# Fitting a minibinder to a lysis protein

An exposed β-strand poses a double chemical problem: its backbone needs hydrogen-bond partners in the proper geometry, while the mixed polar and nonpolar surface around it needs side chains of matching shape and character. The site here, on a lysis protein from Enterobacterales, is built from strands and their adjoining loops.

Target sequence: MIGLLLLSTAGASMVFDRFVMKRSKITGLRVGEHKVEKGYLRIPFFFDTKFNRLKGATIEYTLRDAQFPTTVITGGRRTLEHSRAGSNCEYLDVATSKISTNGAWIVHVKIVHGDSFYNPLYRIFPWT

Starting minibinder, 81 residues: DEYFYIIFIFPGGHIEGIASLKGDEEKAEKIFNLLSEIFSKASKEERIKIAKKLIEKAKNAKSPKEVAEEVIKELEKIKNQ

A model of the two together, with the target as the first chain:
């Protein structure tokens, strides 16, 4: 009986933490000024978090050409483990050979919120 | 998942962007579809004009959440011209 109660309480707490508290959430995401370095375009993304080292949090981007919508450039999924509590900057790098300078491109950034040491639901349900 | 929208417009290699924090994937796809429809038919000069107007609208938006709504309104206005 006590073991069932402890398991039920722990389960409820993990559900509440994951879906109500959302402690691993990244906020304040915005784009900074780009740079061109060594044949690639570097686009900084600034964001805020409450945690050092967002374990399991990942960022992924997809560039789509609005003029030619079947042209898609996908960046690899990357971890955010070097993040710090407070303000952070992550870079998206795209080879300049892949980018036309005479059009509009839409970058779709997908951020999967980070792991939690005590709550595996962040790994099982990684979206917000 | 959180989605962040960036529109790149490159006259001479210059990049300007529109950033939106959203939890509404449907608005994201609507913006992309509107942009594709308009930009696939627009001249280079028209694309630059539209991009500058969208950037202005995004800068004047009351909040990051409203950026997507302002962009959709402007794109729908342009589509109907």
């Amino acid at each position: 009986m006590i073991g069932l109660l402890l398991l039920s309480t722990a389960g409820a707490s993990m559900v509440f933490d994951r879906f109500v508290m959302k402690r691993s959430k990244i906020t304040g995401l915005r784009v900074g000024e780009h740079k061109v370095e060594k044949g690639y375009l570097r686009i900084p993304f600034f964001f805020d978090t409450k945690f050092n080292r967002l374990k399991g949090a990942t960022i992924e981007y997809t560039l789509r050409d609005a003029q030619f919508p079947t042209t898609v450039i996908t960046g690899g999924r990357r971890t955010l483990e070097h993040s710090r509590a407070g303000s952070n900057c992550e870079y998206l790098d795209v080879a300049t050979s892949k980018i036309s300078t005479n059009g509009a491109w839409i970058v779709h950034v997908k951020i999967v919120h980070g792991d939690s040491f005590y709550n595996p639901l962040y790994r099982i349900f990684p979206w917000t | 998942d959180e989605y962040f929208y960036i529109i790149f417009i490159f006259p001479g290699g210059h990049i300007e962007g529109i950033a939106s924090l959203k939890g509404d994937e449907e608005k994201a796809e609507k913006i992309f579809n509107l942009l594709s429809e308009i930009f696939s038919k627009a001249s280079k000069e028209e694309r630059i004009k539209i991009a500058k107007k969208l950037i202005e609208k995004a800068k004047n938006a009351k909040s990051p959440k409203e950026v997507a709504e302002e962009v959709i309104k402007e794109l729908e206005k342009i589509k109907n011209q």

All structures and binding effects below, however plausible, are computed rather than measured. Each variant is made from the running best and compared with it.

## F4Y

Q: Binder F4, in the first strand, only grazes target V107, H108 and V109. If F4Y were adopted, would it be worth keeping?

A: Not especially; predicted binding barely changes. Y4 rests against target H108. Elsewhere, binder Y5 gains a hydrogen bond to the backbone of target L29, and binder R47 loses its packing against target Q67. The added hydroxyl seems tolerated, and the start remains the running best.

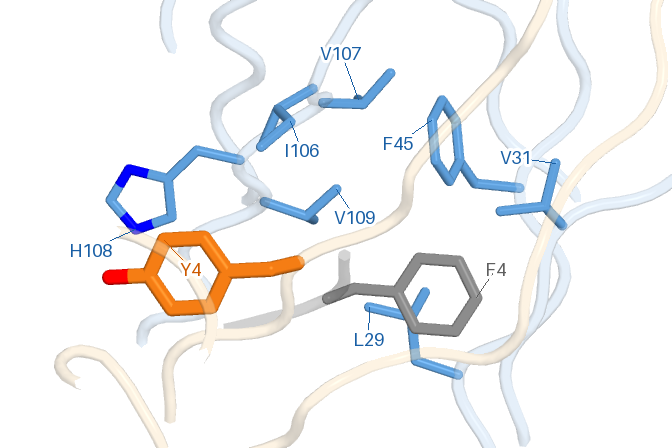
F4Y near target V107, H108 and V109, with the old side chain gray, the new one orange and target residues blue. Each close-up shows one of several predicted models, with close polar atoms joined by dashes; the text counts only contacts that most of the models share.

## F10I and F39E

Q: Binder F10, in the first strand, brushes target T101 and N102, while F39, in the first helix, lies against target A104. Would the F10I, F39E variant outcompete the running best?

A: No, it is predicted to lose heavily, and it cannot be placed reliably on the target. A carboxylate beside alanine's methyl group may be costly, though either substitution could be responsible.

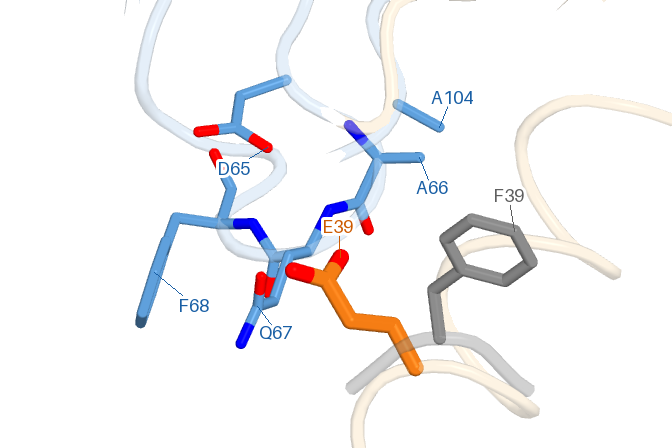
F39E laid onto the earlier design's pose, near target A66, Q67 and A104.

## F39W and K44D

Q: Binder F39 covers target A104, and K44, in the second helix, just reaches target N102. How would you characterise the effect of F39W with K44D?

A: Favourable: modelled binding improves. W39 covers target G103 and A104 and hydrogen-bonds to the backbone of N102. Binder D44 also hydrogen-bonds to that asparagine, and binder R47 packs against it. Indole and aspartate both offer polar groups that could suit this spot, so neither takes sole credit. Both are carried forward.

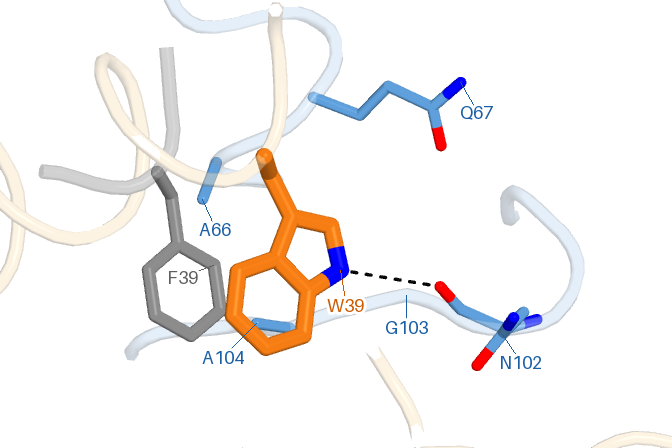
F39W beside target N102, G103 and A104.

## E2S and I15P

Q: Binder E2, in the first strand, leans on target H108, and I15, in the second, contacts target H34 and L41. Is the E2S, I15P variant predicted to be the better binder?

A: No, it is predicted to be comparable. S2 hydrogen-bonds to target H108, while P15 keeps both old partners and adds target V36. Proline's nonpolar ring may offset its usual awkwardness in a strand. Neither substitution is kept.

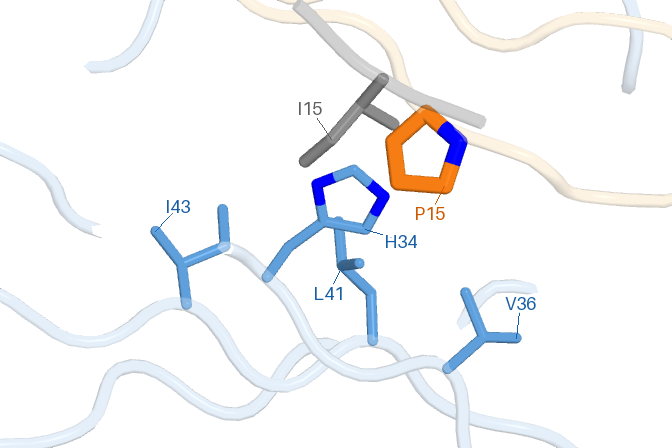
I15P among target H34, V36, L41 and I43.

## G17F

Q: Binder G17, in the second strand, has no lasting contact with the target. Does the G17F variant show enhanced affinity over the running best?

A: Yes, computed affinity is enhanced. F17 settles against target V31 and I43, probably burying nonpolar surface that glycine cannot reach. Binder I6 also gains packing with target I106, and binder I48 with target N102. This variant becomes the running best.

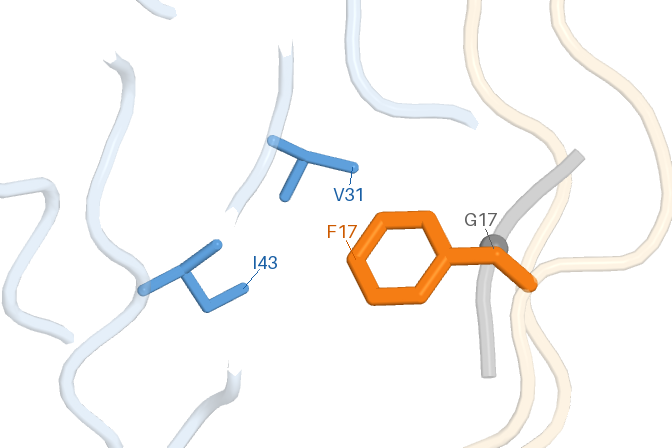
G17F with target V31 and I43.

## F10L and L35F

Q: Binder F10 skims target N102, and L35, in the first helix, sits against target A104. Should F10L and L35F go into the affinity-maturation round?

A: No; they are predicted to undermine binding severely. L10 still skims target N102, and F35 reaches both target A66 and A104. However, binder I7 and I48 lose their packing with target W105 and N102 respectively, and binder R47 loses a hydrogen bond to target Q67. The larger ring may crowd the interface, but F10L could matter as much.

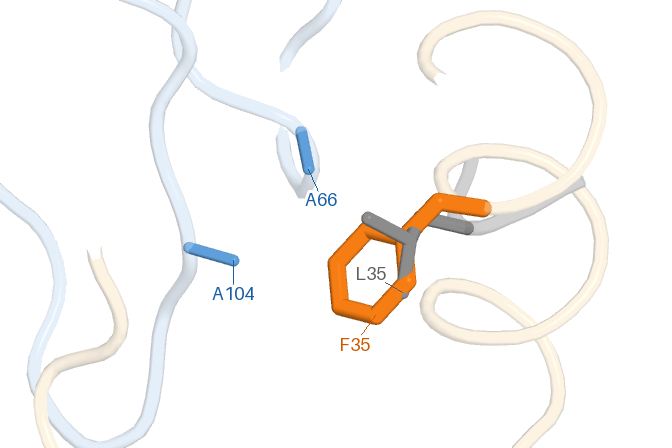
L35F beside target A66 and A104.

## D1L

Q: Binder D1 opens the first strand, pairing backbone to backbone with target I111. Would D1L be worth keeping for binding purposes?

A: No, predicted binding declines. L1 retains the backbone bond, and binder I7 even gains packing with target V107, so the contacts do not explain the loss.

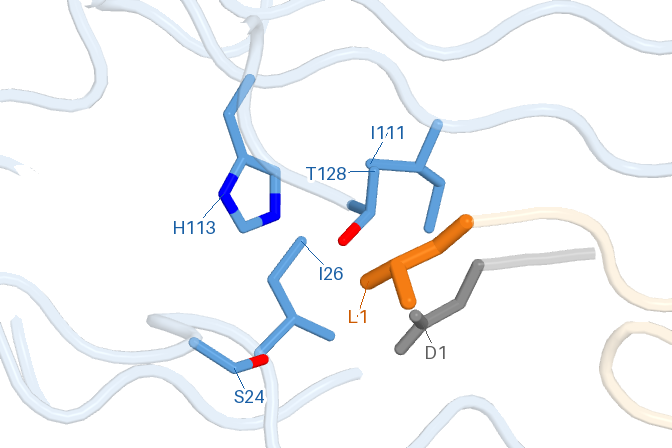
D1L near target I111, H113 and T128.

## I6K and D44R

Q: Binder I6, in the first strand, presses against target I106, and binder D44 against target N102. Would the I6K, D44R variant outcompete the running best?

A: No, it is expected to lose by a wide margin, with no dependable bound arrangement. Lysine would put a charge against a hydrocarbon side chain, and arginine reverses the charge beside target N102. Either could do the damage.

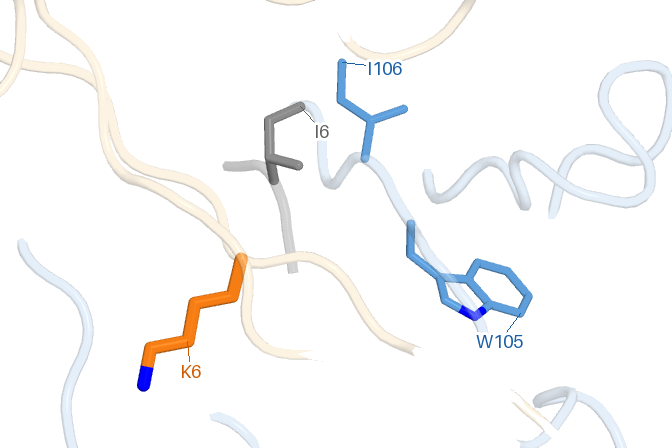
I6K laid onto the earlier design's pose, beside target W105 and I106.

## I15V and W39F

Q: Binder I15 contacts target H34, L41 and I43, and its backbone hydrogen-bonds to that histidine. Binder W39 covers target A104 and bonds to the backbone of target N102. What is the effect of I15V with W39F?

A: Favourable: predicted binding improves. V15 keeps all but the contact with target I43, and F39 still covers target A104. Binder R47 now bonds to the backbone of target N102 instead of to Q67, perhaps making the indole's hydrogen bond dispensable. The separate contributions are unknown, and both substitutions enter the running best.

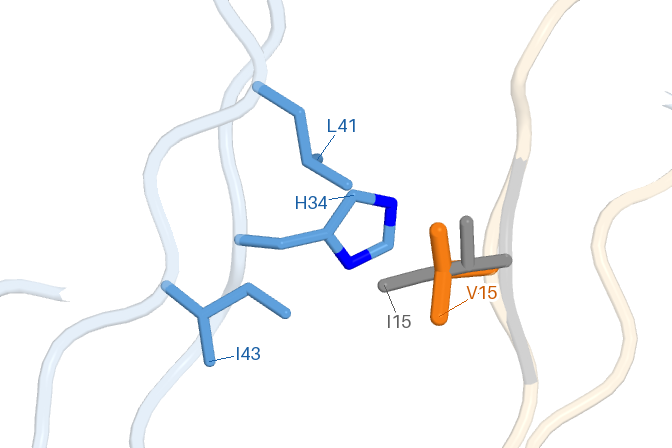
I15V with target H34, L41 and I43.

## Y5M

Q: Binder Y5, in the first strand, nestles against target F45 and V109 and pairs with the backbone of target V107. Is the Y5M variant predicted to be the better binder?

A: No, it is predicted to be far worse. M5 keeps the backbone pairing and touches target V31, I43, F45 and V107, but leaves V109. Binder F4 loses its packing with target I106, as does binder L35 with target A104. A flat, rigid ring may seat the strand better than flexible methionine does.

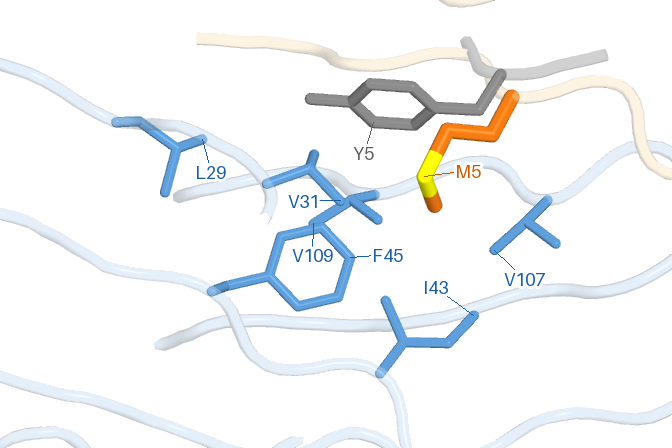
Y5M among target V31, I43, F45, V107 and V109.

## R47N

Q: Binder R47, in the second helix, hydrogen-bonds to the backbone of target N102. Does the R47N variant show enhanced affinity?

A: No, modelled affinity is diminished. N47 makes only glancing contact with target Q67 and N102, and binder D1 loses its backbone bond to target T128. Asparagine is probably too short to bridge the gap that arginine spans.

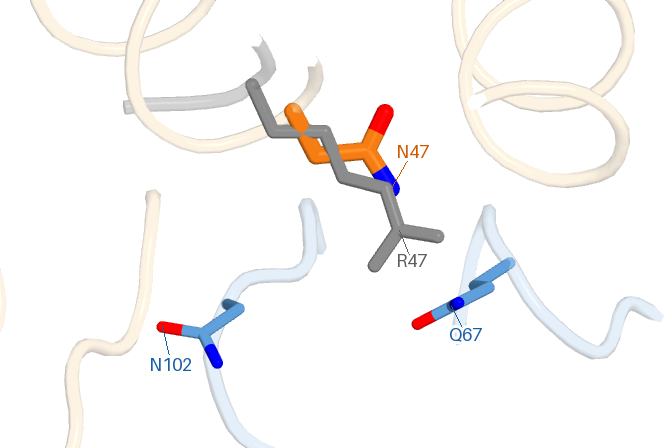
R47N near target Q67 and N102.

## F10I and F39D

Q: Binder F10 lightly contacts target T101 and N102, and binder F39 rests on target A104. Should F10I and F39D go forward for affinity maturation?

A: No; computed binding falls sharply. I10 merely brushes target T101, and D39 only skirts target A66, Q67, G103 and A104. Binder R47 loses its bond to target N102, although binder F17 gains target I43. As with F39E, an acid seems a poor cover for alanine, but F10I accompanies both acids and could explain both results.

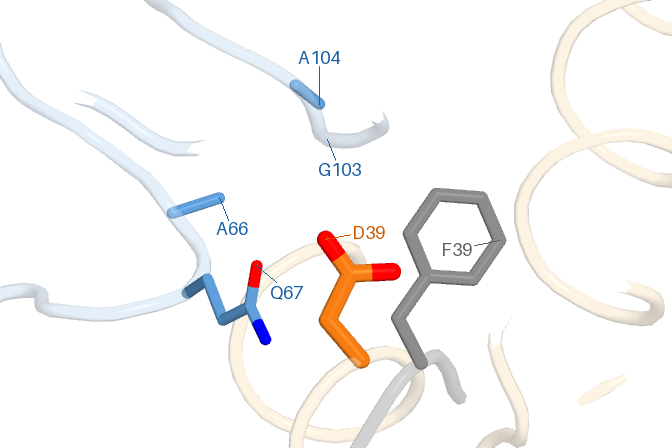
F39D near target A66, Q67, G103 and A104.

## F8Y

Q: Binder F8, in the first strand, lies over target N102 and G103. If F8Y were adopted, would it be worth keeping?

A: No, predicted binding declines steeply. The binder takes a different pose, with Y8 against target A104. Since only a hydroxyl is added, the original arrangement may lack room or a hydrogen-bond partner at the ring's tip.

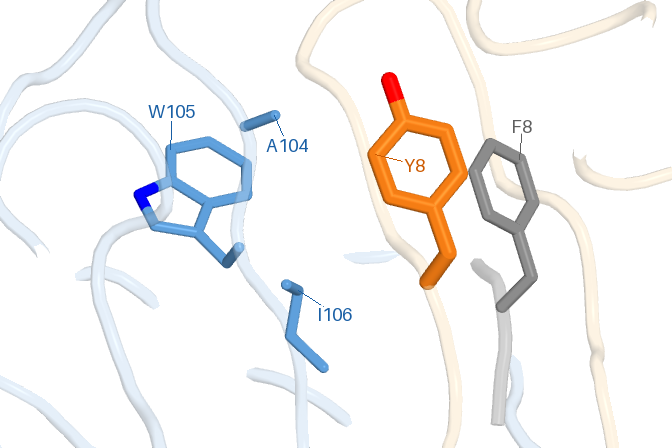
F8Y with the old binder laid onto the new pose, near target A104, W105 and I106.

## F8L and F10N

Q: Binder F8 covers target N102 and G103, while binder F10 grazes target T101 and N102. Would the F8L, F10N variant outcompete the running best?

A: No, it is predicted to fall far behind, and no convincing complex emerges. Removing both rings may unsettle this end of the strand, though their shares cannot be separated here.

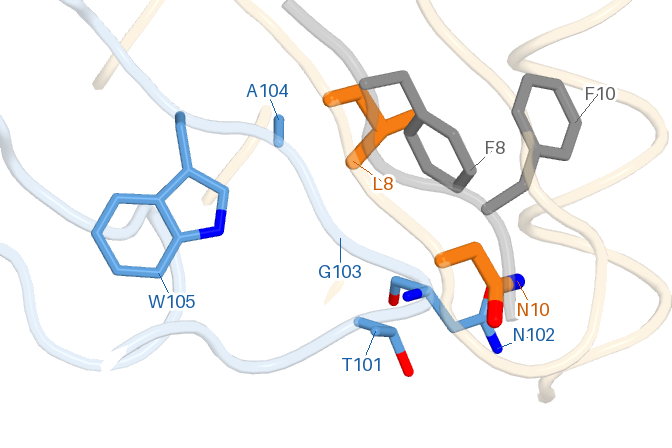
F8L and F10N laid onto the earlier design's pose, along target T101 to W105.

## D1E and F8L

Q: Binder D1 pairs with the backbones of target I111 and T128, and binder F8 sits over target N102 and G103. How would you characterise D1E with F8L?

A: Unfavourable: modelled binding suffers. E1 keeps the backbone bonds and adds a hydrogen bond to target H113, and binder F17 gains target I43. L8 contacts target A104 instead of the ring's partners, suggesting that leucine cannot replace its flat face. The milder loss than with F8L and F10N hints that F10N carries its own cost, unless D1E compensates here.

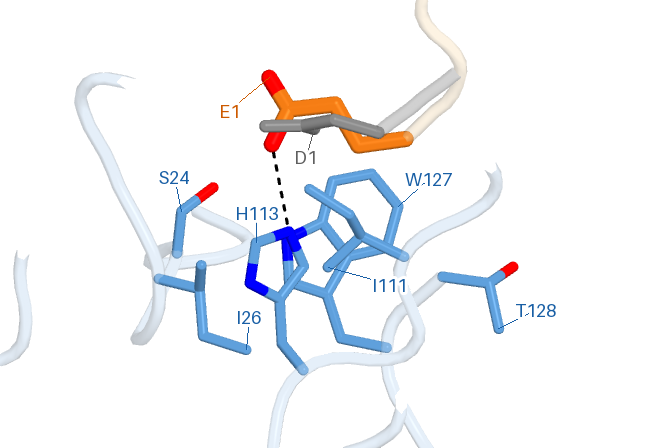
D1E beside target I111, H113 and T128.

## D1H and L35K

Q: Binder D1 makes backbone bonds with target I111 and T128, and binder L35 meets target A104. Is the D1H, L35K variant predicted to be the better binder?

A: No, it is predicted to be much worse, and its position on the target is uncertain. Burying lysine's charge against alanine is a plausible cause, although D1H may contribute.

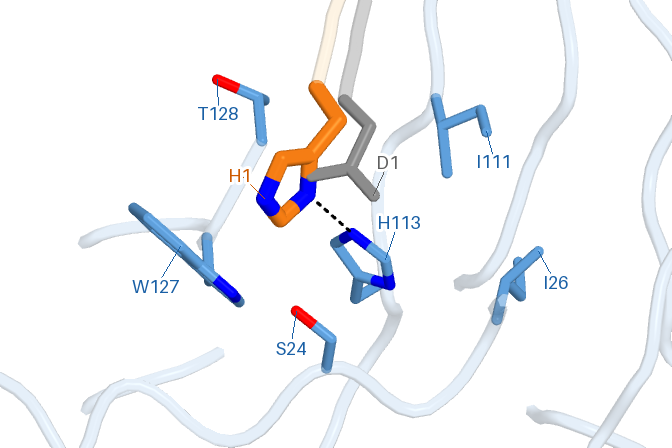
D1H near target I111, H113, W127 and T128.

## I6T

Q: Binder I6 lies against target I106. Does the I6T variant show enhanced affinity over the running best?

A: No, predicted affinity is greatly diminished. T6 scarcely reaches target I106 and V107, and the binder shifts. Binder Y3 replaces D1 in pairing with target I111 and meets target H113, binder F4 meets target K110, and binder E2 leaves target H108. Threonine is also branched but is smaller and polar, so nonpolar bulk here probably helps hold the strand in register.

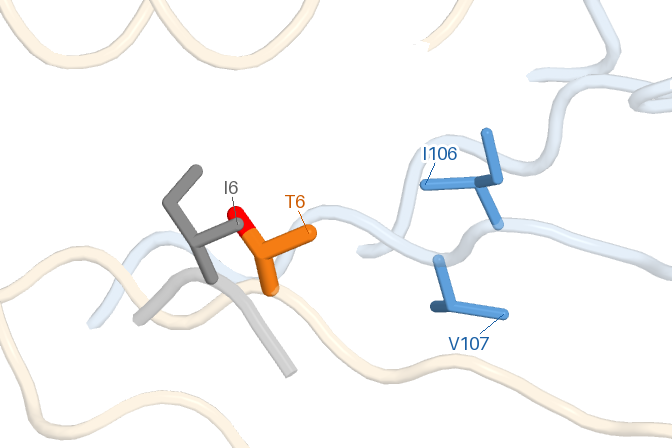
I6T with the old binder laid onto the new pose, beside target I106 and V107.

## F10N and P11Y

Q: Binder F10 skims target T101 and N102, and P11, in the following loop, rests against that asparagine. Should F10N and P11Y go into the affinity-maturation round?

A: No; they are expected to weaken binding greatly. N10 hydrogen-bonds to the backbone of target I99, S100, N102 and G103, while Y11 hardly meets target N102. The pose shifts, with binder E2 leaving target H108 and replacing binder D1 opposite target I111. The new hydrogen bonds apparently do not repay the altered strand alignment, which either substitution could cause.

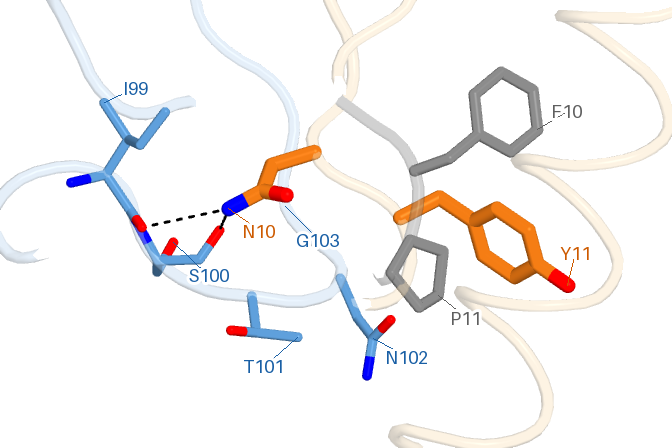
F10N and P11Y along target I99 to G103.

## F8S

Q: Binder F8 spreads its ring over target N102 and G103. Would F8S be worth keeping for binding purposes?

A: No, computed binding drops drastically, leaving no trustworthy pose. Serine removes the ring and adds polarity. Together with the tyrosine and leucine variants, this suggests a need for both phenylalanine's shape and its nonpolar character.

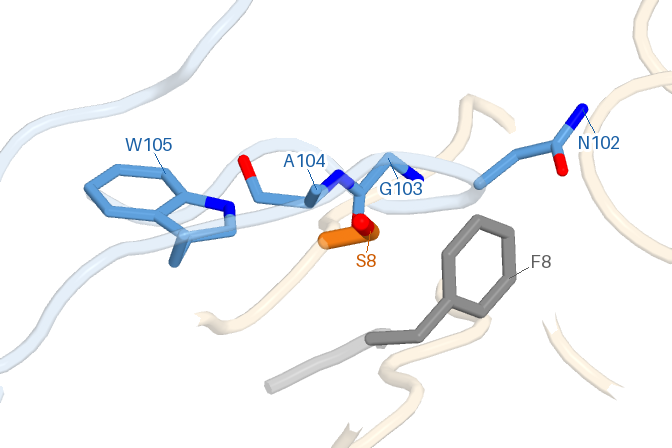
F8S laid onto the earlier design's pose, near target N102, G103, A104 and W105.

## The overall best design

The best design is the I15V, W39F variant, which is predicted to bind far better than the start. It differs from the start by I15V, G17F and K44D, since position 39 returns to phenylalanine.

Final sequence: DEYFYIIFIFPGGHVEFIASLKGDEEKAEKIFNLLSEIFSKASDEERIKIAKKLIEKAKNAKSPKEVAEEVIKELEKIKNQ

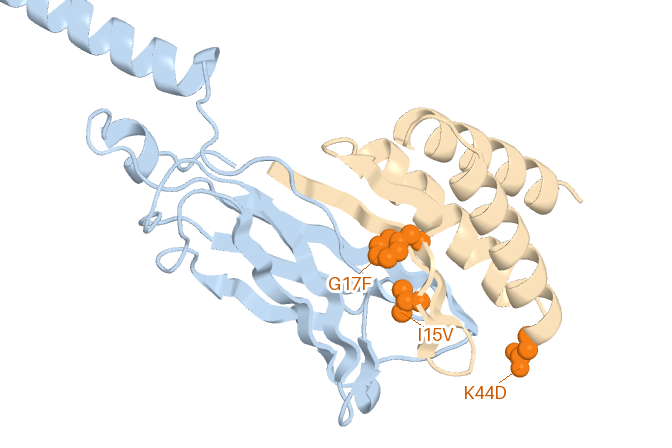
The whole final complex, with the target pale blue, the binder pale orange and the side chains that differ from the start as orange spheres.

## What this target wants from a binder

The predictions favour a binder strand that pairs with the target backbone from N102 to I111, through binder D1, Y3, Y5, I7 and I9. The strongest side-chain preferences shown by single substitutions lie along this strand: tyrosine at 5 against target F45 and V109, nonpolar isoleucine at 6 against target I106, and phenylalanine at 8 over target N102 and G103. Binder position 4 accepts phenylalanine or tyrosine, and position 1 prefers aspartate to leucine.

Beside the strand, they favour nonpolar cover: binder F17 on target V31, a compact residue at 15 on target H34 and L41, and binder L35 and F39 on target A104, though only F17 is tested alone. Near target N102, they favour the long hydrogen-bond donor R47 on the binder, with D44 as a further polar partner. Binder E29 forms a salt bridge with target R64, and binder F32 and S36 contact target A66, but these three positions go untested.

The predictions argue against charges facing target A104 or I106, against a hydroxyl at binder position 8, and against shortening binder R47. Binder F10 also deserves caution despite its light contact: every variant replacing it fares far worse, though always with a second substitution. Extra contacts alone are a poor guide, especially when the paired strand moves to make them.